The target is hydroxymethylglutaryl-CoA reductase from an Anaerolineae bacterium.

Target sequence: MPKVPAFLLKKLYVKDSLRATDDGFSLTIKNTLAPGTITHVRAVVLDGQEIAVERIAIGRGENQRPAVRITPQTPFIFNLNEEAQVWVKGTRLTAGRHQLLVKVTTKEVGDLDIPVEDEYRE

Starting nanobody (VHH), numbered sequentially along the chain: QVQLVESGGGLVRTGGSLRLSCAASGSNVDIHVTKWYRQAPGLQREWIATIFKGGGKIYASSVEGRFTGSRENEETVYLYLNNLEPEDTAVYYCEVLPEGDPDNYWGQGTQVTVSS

This is the structural model for those sequences.
Amino acid sequence: MPKVPAFLLKKLYVKDSLRATDDGFSLTIKNTLAPGTITHVRAVVLDGQEIAVERIAIGRGENQRPAVRITPQTPFIFNLNEEAQVWVKGTRLTAGRHQLLVKVTTKEVGDLDIPVEDEYRE
Amino acid sequence: QVQLVESGGGLVRTGGSLRLSCAASGSNVDIHVTKWYRQAPGLQREWIATIFKGGGKIYASSVEGRFTGSRENEETVYLYLNNLEPEDTAVYYCEVLPEGDPDNYWGQGTQVTVSS
Repeated sequence: MPKVPAFLLKKLYVKDSLRATDDGFSLTIKNTLAPGTITHVRAVVLDGQEIAVERIAIGRGENQRPAVRITPQTPFIFNLNEEAQVWVKGTRLTAGRHQLLVKVTTKEVGDLDIPVEDEYRE
Repeated sequence: QVQLVESGGGLVRTGGSLRLSCAASGSNVDIHVTKWYRQAPGLQREWIATIFKGGGKIYASSVEGRFTGSRENEETVYLYLNNLEPEDTAVYYCEVLPEGDPDNYWGQGTQVTVSS
């Protein structure tokens, strides 16, 4: 059984934060639940299609860290009420409604699948 | 609308224990997350615990091992405070998010005082 109900994870996504970037897109997650220690990024799933971790980065403001470099030894610390961006490279969003899963592993509660659903407008 | 009441605070000696209660009332309340905070005089409010309906529990390092949260039922969450120290003296607050409700709810706080 998941330790954190999916309904609560859904609320972490910042509505209207899907944004085009030079080589893909980004979205914003705000941590409103508890301080967290992300030890792995397992995947991002876009509209049912898994995106390889090599194409994912996690950022805070101007700092981006490749998802592959997030490990238990060098985790991403995600404090309470902090915003972070998820960057996806090599994939453009089409206009319309999209569904994503941001799949991470945390030290505190294990695996979390953060659902994102939003409208993207060019 | 949901009304939220903390209770169970009081005066206790160093090394003692208390059980705080966070109780929600209203139609069809089902608490999905409870966050516990405390605020000592002159200090900023400090997050100390988050308790999820699914059994996830996360604690601040300052209280881990001494405080334990548990969800009693849809409307009530407890925080057990053990091995209390004078530095634990504060007003304790809970903040809850019920299922199907866009709003978080806060209580008025319950005073915990730990004497030598």

All structures here, and all effects on binding, are computed rather than measured.

## Trial 1: E99L

We look first at E99L, which is predicted to reduce binding. In the binder's CDR3, E99 only grazes target F7. Leucine packs against that ring, and binder D101 gains a backbone hydrogen bond to target K11. These added contacts look favorable and do not explain the loss. The starting design remains the parent, the design on which the next mutations are made.

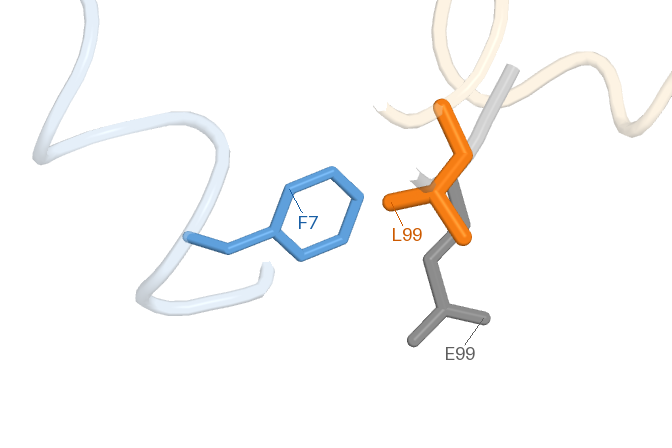
E99L beside target F7, with the old side chain in gray, the new one in orange and the target in blue. Only one of the repeated predictions is pictured each time, with dashes for its possible hydrogen bonds; the description keeps to bonds found in a majority of the models.

## Trial 2: G56P and G100S

The expectation is that G56P with G100S strengthens binding. In CDR2, G56 makes a backbone-to-backbone hydrogen bond with target K3, which proline trades for packing against target V109. In CDR3, G100 brushes target F7, while serine makes no lasting contact. Binder E99 now rests on F7, but binder H32 and I58 lose their packing on target L8 and E108, respectively.

Proline may help by stiffening the loop and offering a compact nonpolar surface, though its share cannot be separated from serine's. Both mutations enter the parent.

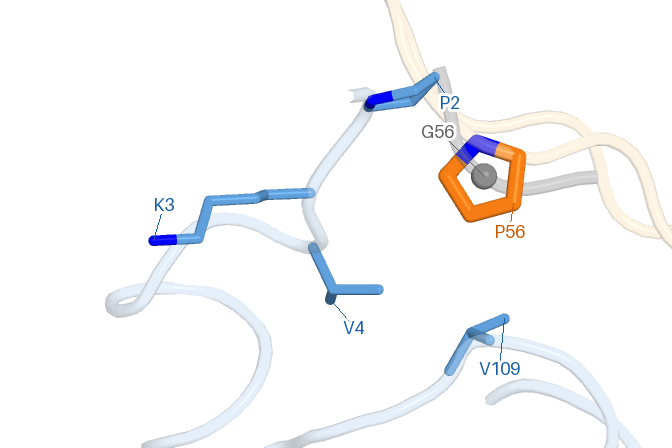
G56P with target P2, K3, V4 and V109.

## Trial 3: T50Y and L97W

If T50Y and L97W are introduced, the predicted verdict is severe impairment. T50 in CDR2 hydrogen-bonds to the backbone of target L33 and packs against L33 and A34. L97 in CDR3 lightly contacts the target helix at L8 and K11. The variant cannot be placed reliably, so its contacts are unknown. Two large rings may crowd the interface, but either could be responsible. Neither is kept.

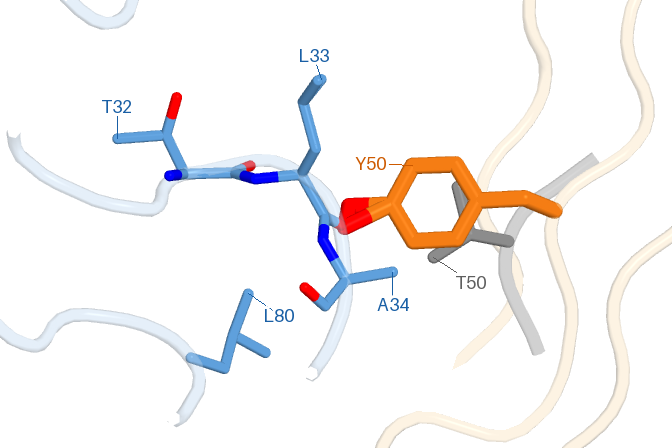
T50Y with target T32, L33, A34 and L80.

## Trial 4: K35M

Benchmarked against the parent, K35M ranks lower for predicted binding. K35 in CDR1 donates a hydrogen bond to the backbone of target T32 and lies against target L80. Methionine retains L80 and adds target L33, but cannot supply that bond. Binder I58 also loses its packing on target A34. The extra nonpolar contact apparently fails to repay the loss of lysine's polar tip, and K35 stays.

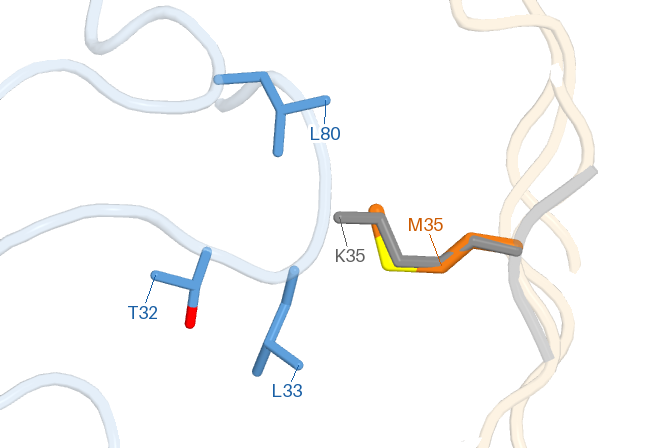
K35M with target T32, L33 and L80.

## Trial 5: P56W and I58V

P56W with I58V probably makes a much worse binder, according to the prediction. In the parent, both CDR2 residues rest against target V109, and I58 also meets target A34. No dependable arrangement emerges for the variant. Tryptophan may be too large for the space proline fills, while valine shortens the reach of position 58, but this trial cannot separate those effects. The parent is unchanged.

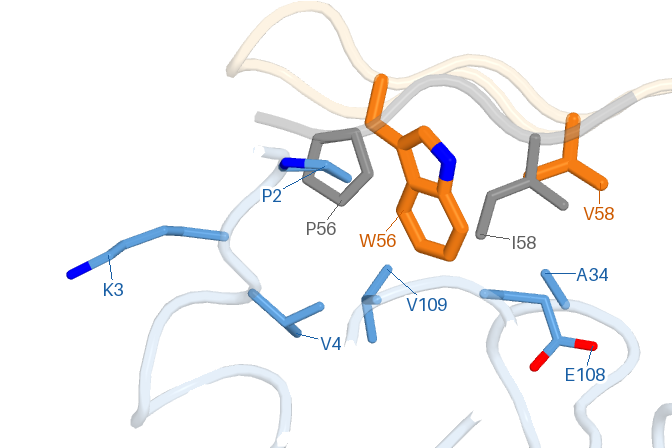
P56W and I58V with nearby target residues, including V4, A34 and V109.

## Trial 6: F52Y

Next comes F52Y, and the predicted call is reduced binding. F52 in CDR2 sits against a hydrophobic cluster formed by target V4, L8 and L33. Tyrosine holds on to V4 alone, although binder K35 picks up L33. The added hydroxyl is probably a poor fit here, since burying a polar group without a hydrogen-bond partner is costly. The parent keeps F52.

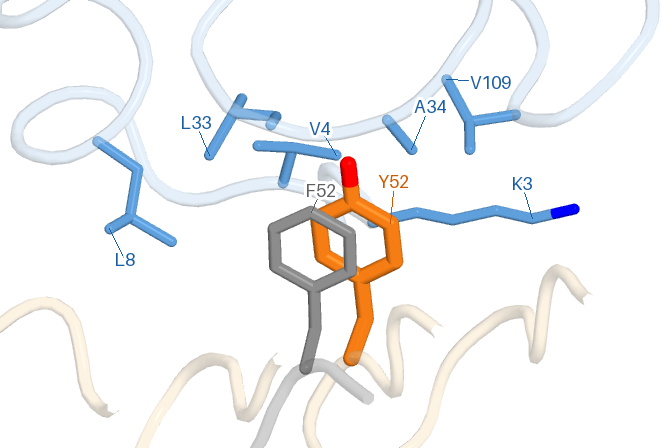
F52Y with surrounding target residues, including V4, L8 and L33.

## Trial 7: T50R

T50R is expected to weaken binding greatly. It removes the small CDR2 side chain that bonds to the backbone of target L33 and fits against L33 and A34. The modelled complex is too uncertain to show what arginine does instead. Because this mutation comes alone, it shows that position 50 is sensitive in its own right. Together with the earlier tyrosine variant, it suggests little room for a large side chain. T50 is retained.

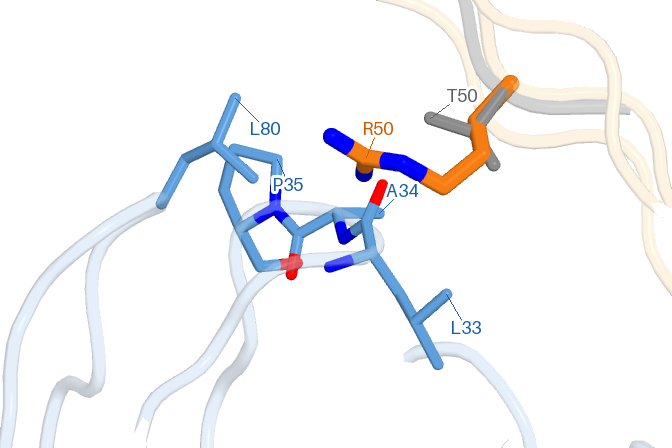
T50R, laid onto the parent's pose, with target L33, A34, P35 and L80.

## Trial 8: P56T

If P56T is introduced, the forecast is impaired binding. Threonine gives up proline's packing against target V109 and forms a hydrogen bond to the backbone of target K3, the residue that the original glycine engaged. A bond to K3 thus seems less valuable to this CDR2 loop than proline's packing or rigidity. P56 stays in the parent.

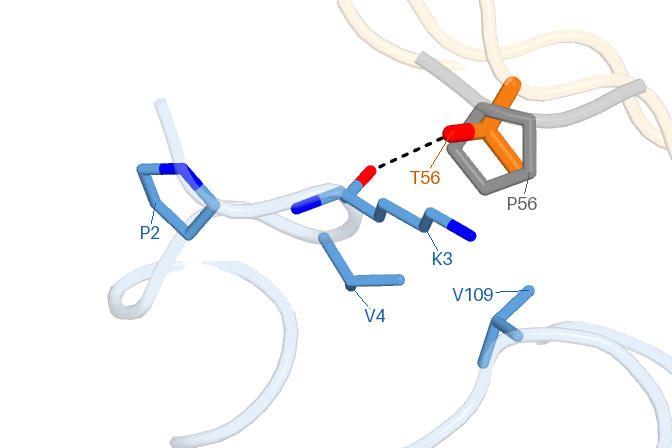
P56T with target P2, K3, V4 and V109.

## Trial 9: V33W

Compared with the parent, V33W ranks about equally for predicted binding. V33 in CDR1 contacts target L8, and tryptophan extends across both L8 and L33. Meanwhile binder E99 loses its packing against target F7. Position 33 appears to have room for a large hydrophobic group, though filling it brings no net benefit. The mutation is not carried forward.

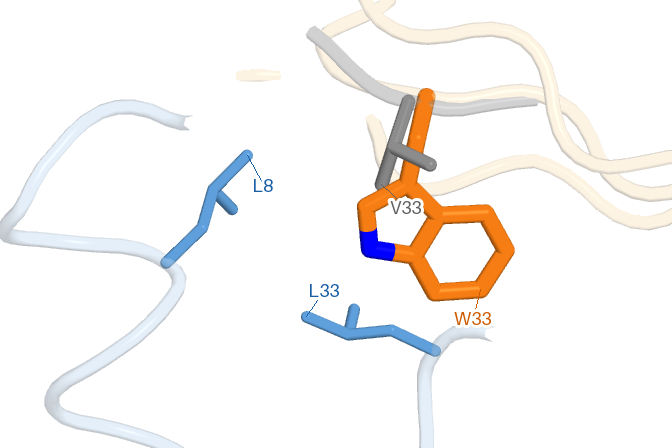
V33W with target L8 and L33.

## Trial 10: H32F and P56F

The prediction marks H32F with P56F as probably a far worse binder. In the parent, H32 in CDR1 lies against target F7, and P56 in CDR2 against target V109. The variant finds no trustworthy position on the target. The result echoes the pair containing P56W and hints that bulk at 56 is harmful, but H32F could contribute too. Both are discarded.

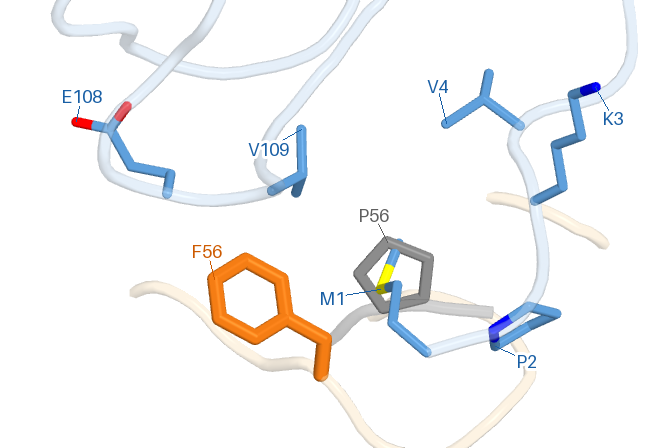
P56F with target M1, P2, K3, V4, E108 and V109.

## Trial 11: K35Q

Turning to K35Q, the predicted call is sharply reduced binding. Lysine reaches from CDR1 to the backbone of target T32 while packing against target L80. With glutamine, the complex is too uncertain for contacts to be read. Glutamine can donate hydrogen bonds, but it is shorter and uncharged. Since methionine also fares worse, this site probably favors lysine's combination of reach and a charged donor. K35 stays.

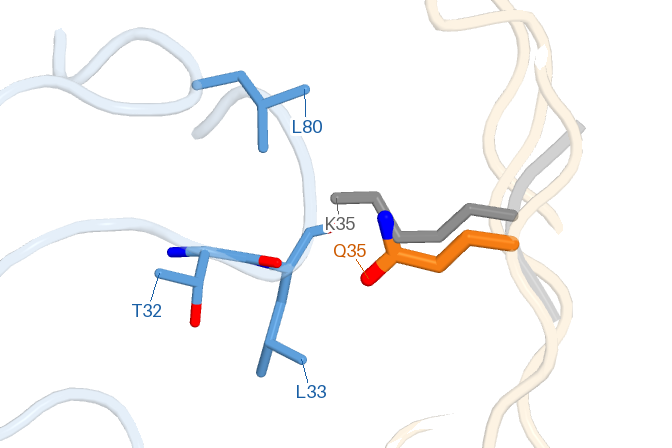
K35Q with target T32, L33 and L80.

## Trial 12: P56L and I58E

The expectation for P56L with I58E is much weaker binding. These mutations replace the CDR2 residues that together cover target A34 and V109, and no reliable binding geometry results. Leucine lacks proline's backbone constraint, and glutamate brings a charge to a nonpolar patch near the acidic target E108. Either could plausibly disturb the fit. The parent keeps P56 and I58.

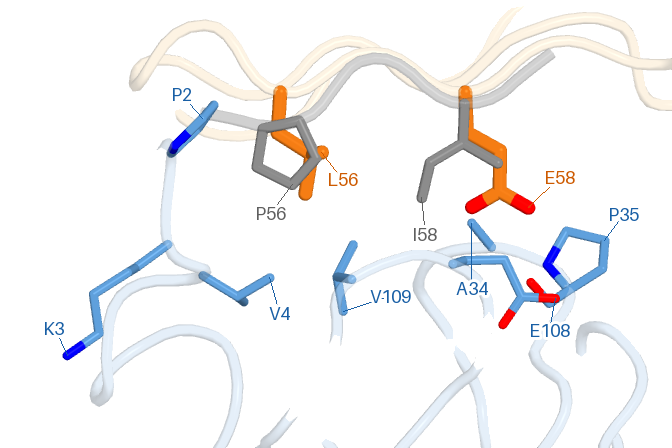
P56L and I58E with nearby target residues, including V4, A34, E108 and V109.

## Trial 13: D101V

If D101V is introduced, the predicted verdict is essentially no change. D101 in CDR3 makes only glancing contact with target K11, while V101 forms a backbone hydrogen bond to it. Although an aspartate near a lysine might look important, removing its charge has no evident net cost. This suggests that the side chain is peripheral. The parent stays as it is.

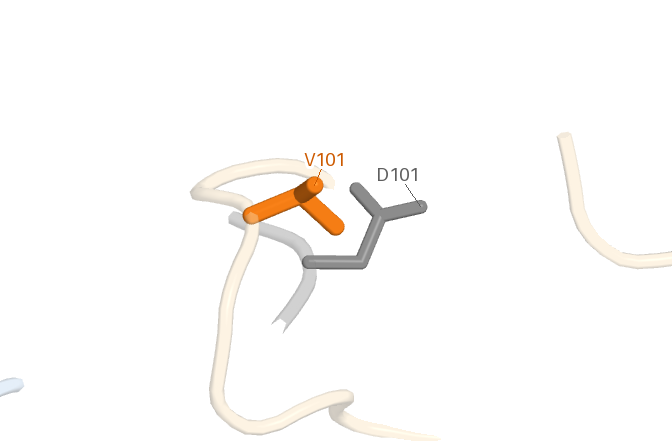
D101V, with no target residue close enough to be drawn.

## Trial 14: L97F and D101Q

Set against the parent, L97F with D101Q ranks lower for predicted binding. In CDR3, L97 only skims target L8 and K11, whereas phenylalanine packs against target L8 and L33. Q101 turns a faint contact with K11 into a backbone hydrogen bond. However, binder F52 loses its packing on L8. The new ring may compete with F52 for the same patch, although D101Q cannot be ruled out as a cause. Neither mutation is kept.

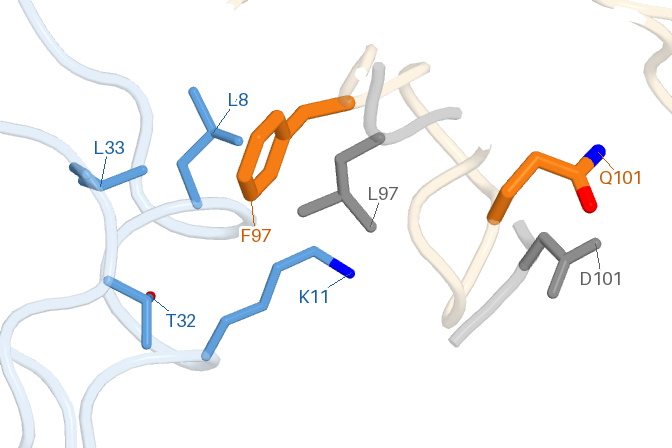
L97F and D101Q with target L8, K11, T32 and L33.

## Trial 15: G55E

G55E is computed to be a probable loss for binding. Both glycine and glutamate at this CDR2 position barely reach target K3, and binder K35 gains packing on target L33, so the contacts do not explain the result. One possibility is that the loop needs a backbone shape that glycine adopts more easily. G55 remains.

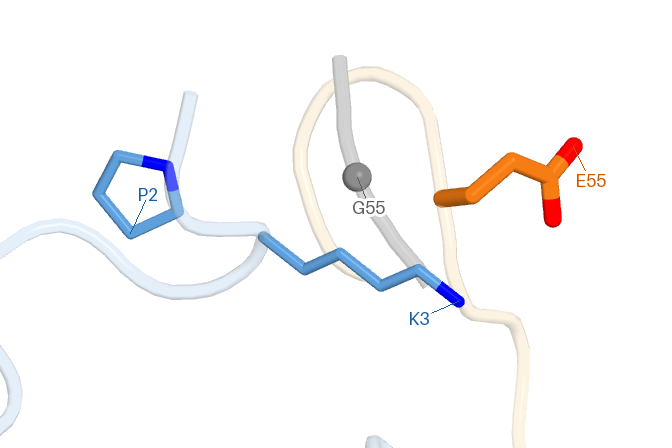
G55E with target P2 and K3.

## Trial 16: P98I

Looking at P98I, the predicted call is enhanced binding. Neither proline nor isoleucine at this CDR3 position makes a persistent contact with the target. The visible change is in CDR1, where V33 gains packing against target L33. The benefit is therefore likely to be indirect, perhaps because replacing proline lets CDR3 and its neighbors settle differently. P98I joins the parent.

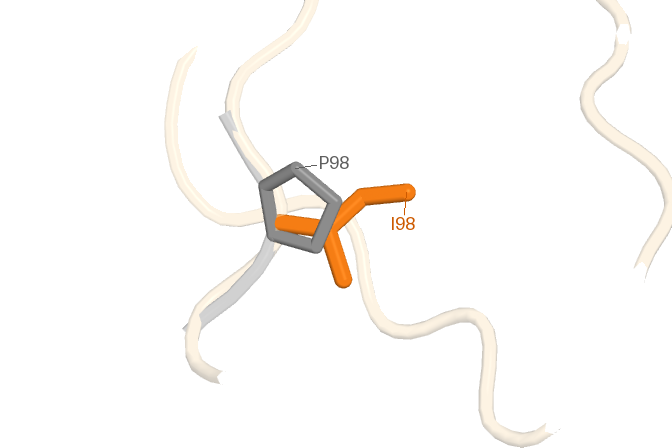
P98I, with no target residue near enough to be shown.

## Trial 17: F52M and N104T

F52M with N104T is expected to strengthen binding greatly. In CDR2, methionine meets target V4, L8 and L33, just as phenylalanine does. In CDR3, neither N104 nor T104 holds a steady contact. Elsewhere, packing is gained between binder K35 and target L80, and between framework W47 and target A34. Binder T50, L97 and E99 lose packing on target A34, L8 and F7, respectively.

Flexible methionine may fit the hydrophobic cluster more comfortably than a rigid ring. Still, the contacts do not account for the size of the gain, and N104T may act indirectly. Both mutations are carried forward.

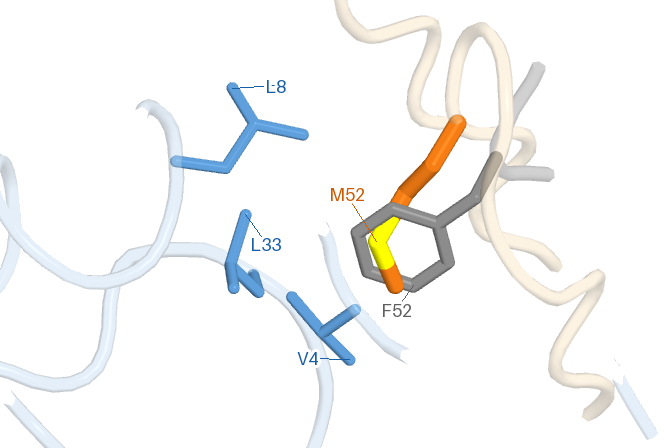
F52M with target V4, L8 and L33.

## Trial 18: K53S and I58E

If K53S and I58E are introduced, binding is predicted to suffer. In CDR2, lysine and serine at 53 both make only marginal contact with target P5. At 58, glutamate keeps isoleucine's contact with target A34 but loses V109. That loss, with possible repulsion from target E108, makes I58E the likelier cause. It appears in two unfavorable pairs, though never alone. The parent is unchanged.

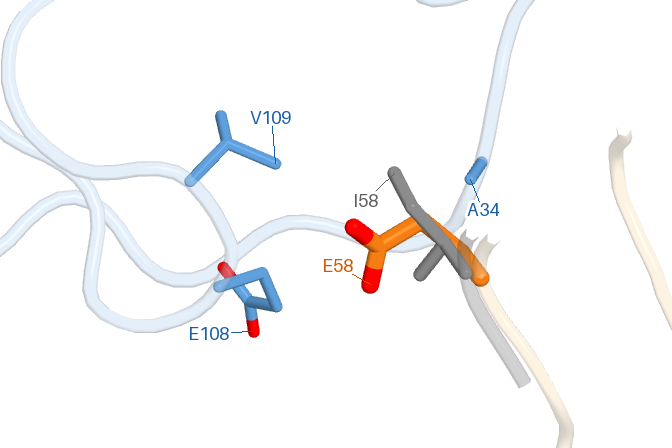
I58E with target A34, E108 and V109.

## The final design

The best design is the one from trial 17, carrying F52M, G56P, P98I, G100S and N104T. Its predicted binding is far better than that of the starting nanobody, and its interface is modelled with confidence.

Final sequence: QVQLVESGGGLVRTGGSLRLSCAASGSNVDIHVTKWYRQAPGLQREWIATIMKGGPKIYASSVEGRFTGSRENEETVYLYLNNLEPEDTAVYYCEVLIESDPDTYWGQGTQVTVSS

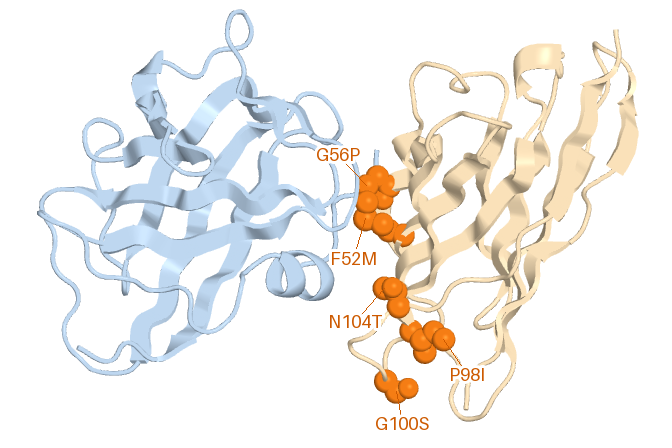
The whole final complex, with the target in pale blue, the binder in pale orange and side chains that differ from the start as orange spheres.

## What this target wants

The predictions favor a mostly hydrophobic interface anchored by hydrogen bonds to the backbone of a target loop. Binder K35 bonds to target T32 and appears to need a long, positively charged side chain. Binder T50 bonds to target L33, where a small hydroxyl-bearing residue seems to suit the space.

Around these anchors, nonpolar side chains are favored. Binder M52 covers target V4, L8 and L33, helped by V33, which tolerates tryptophan without benefit. Compact P56 meets target V4 and V109, and aliphatic I58 spans target A34 and V109. The framework aromatics Y37 and W47, never mutated here, lie against target L80, with W47 also covering A34 and P35. On the target helix, binder H32 meets F7 and binder L97 meets K11. Away from direct contact, glycine is preferred to glutamate at binder position 55, and isoleucine to proline at 98.

The predictions argue against replacing binder K35, enlarging T50, or placing tyrosine at 52, threonine at 56 or leucine at 99. Bulky residues at 56 or 97 and an acid at 58 also look unfavorable, although that evidence comes only from paired mutations. Added contacts alone are a poor guide: the favored designs keep both backbone anchors and cover the nonpolar patches with side chains of moderate size.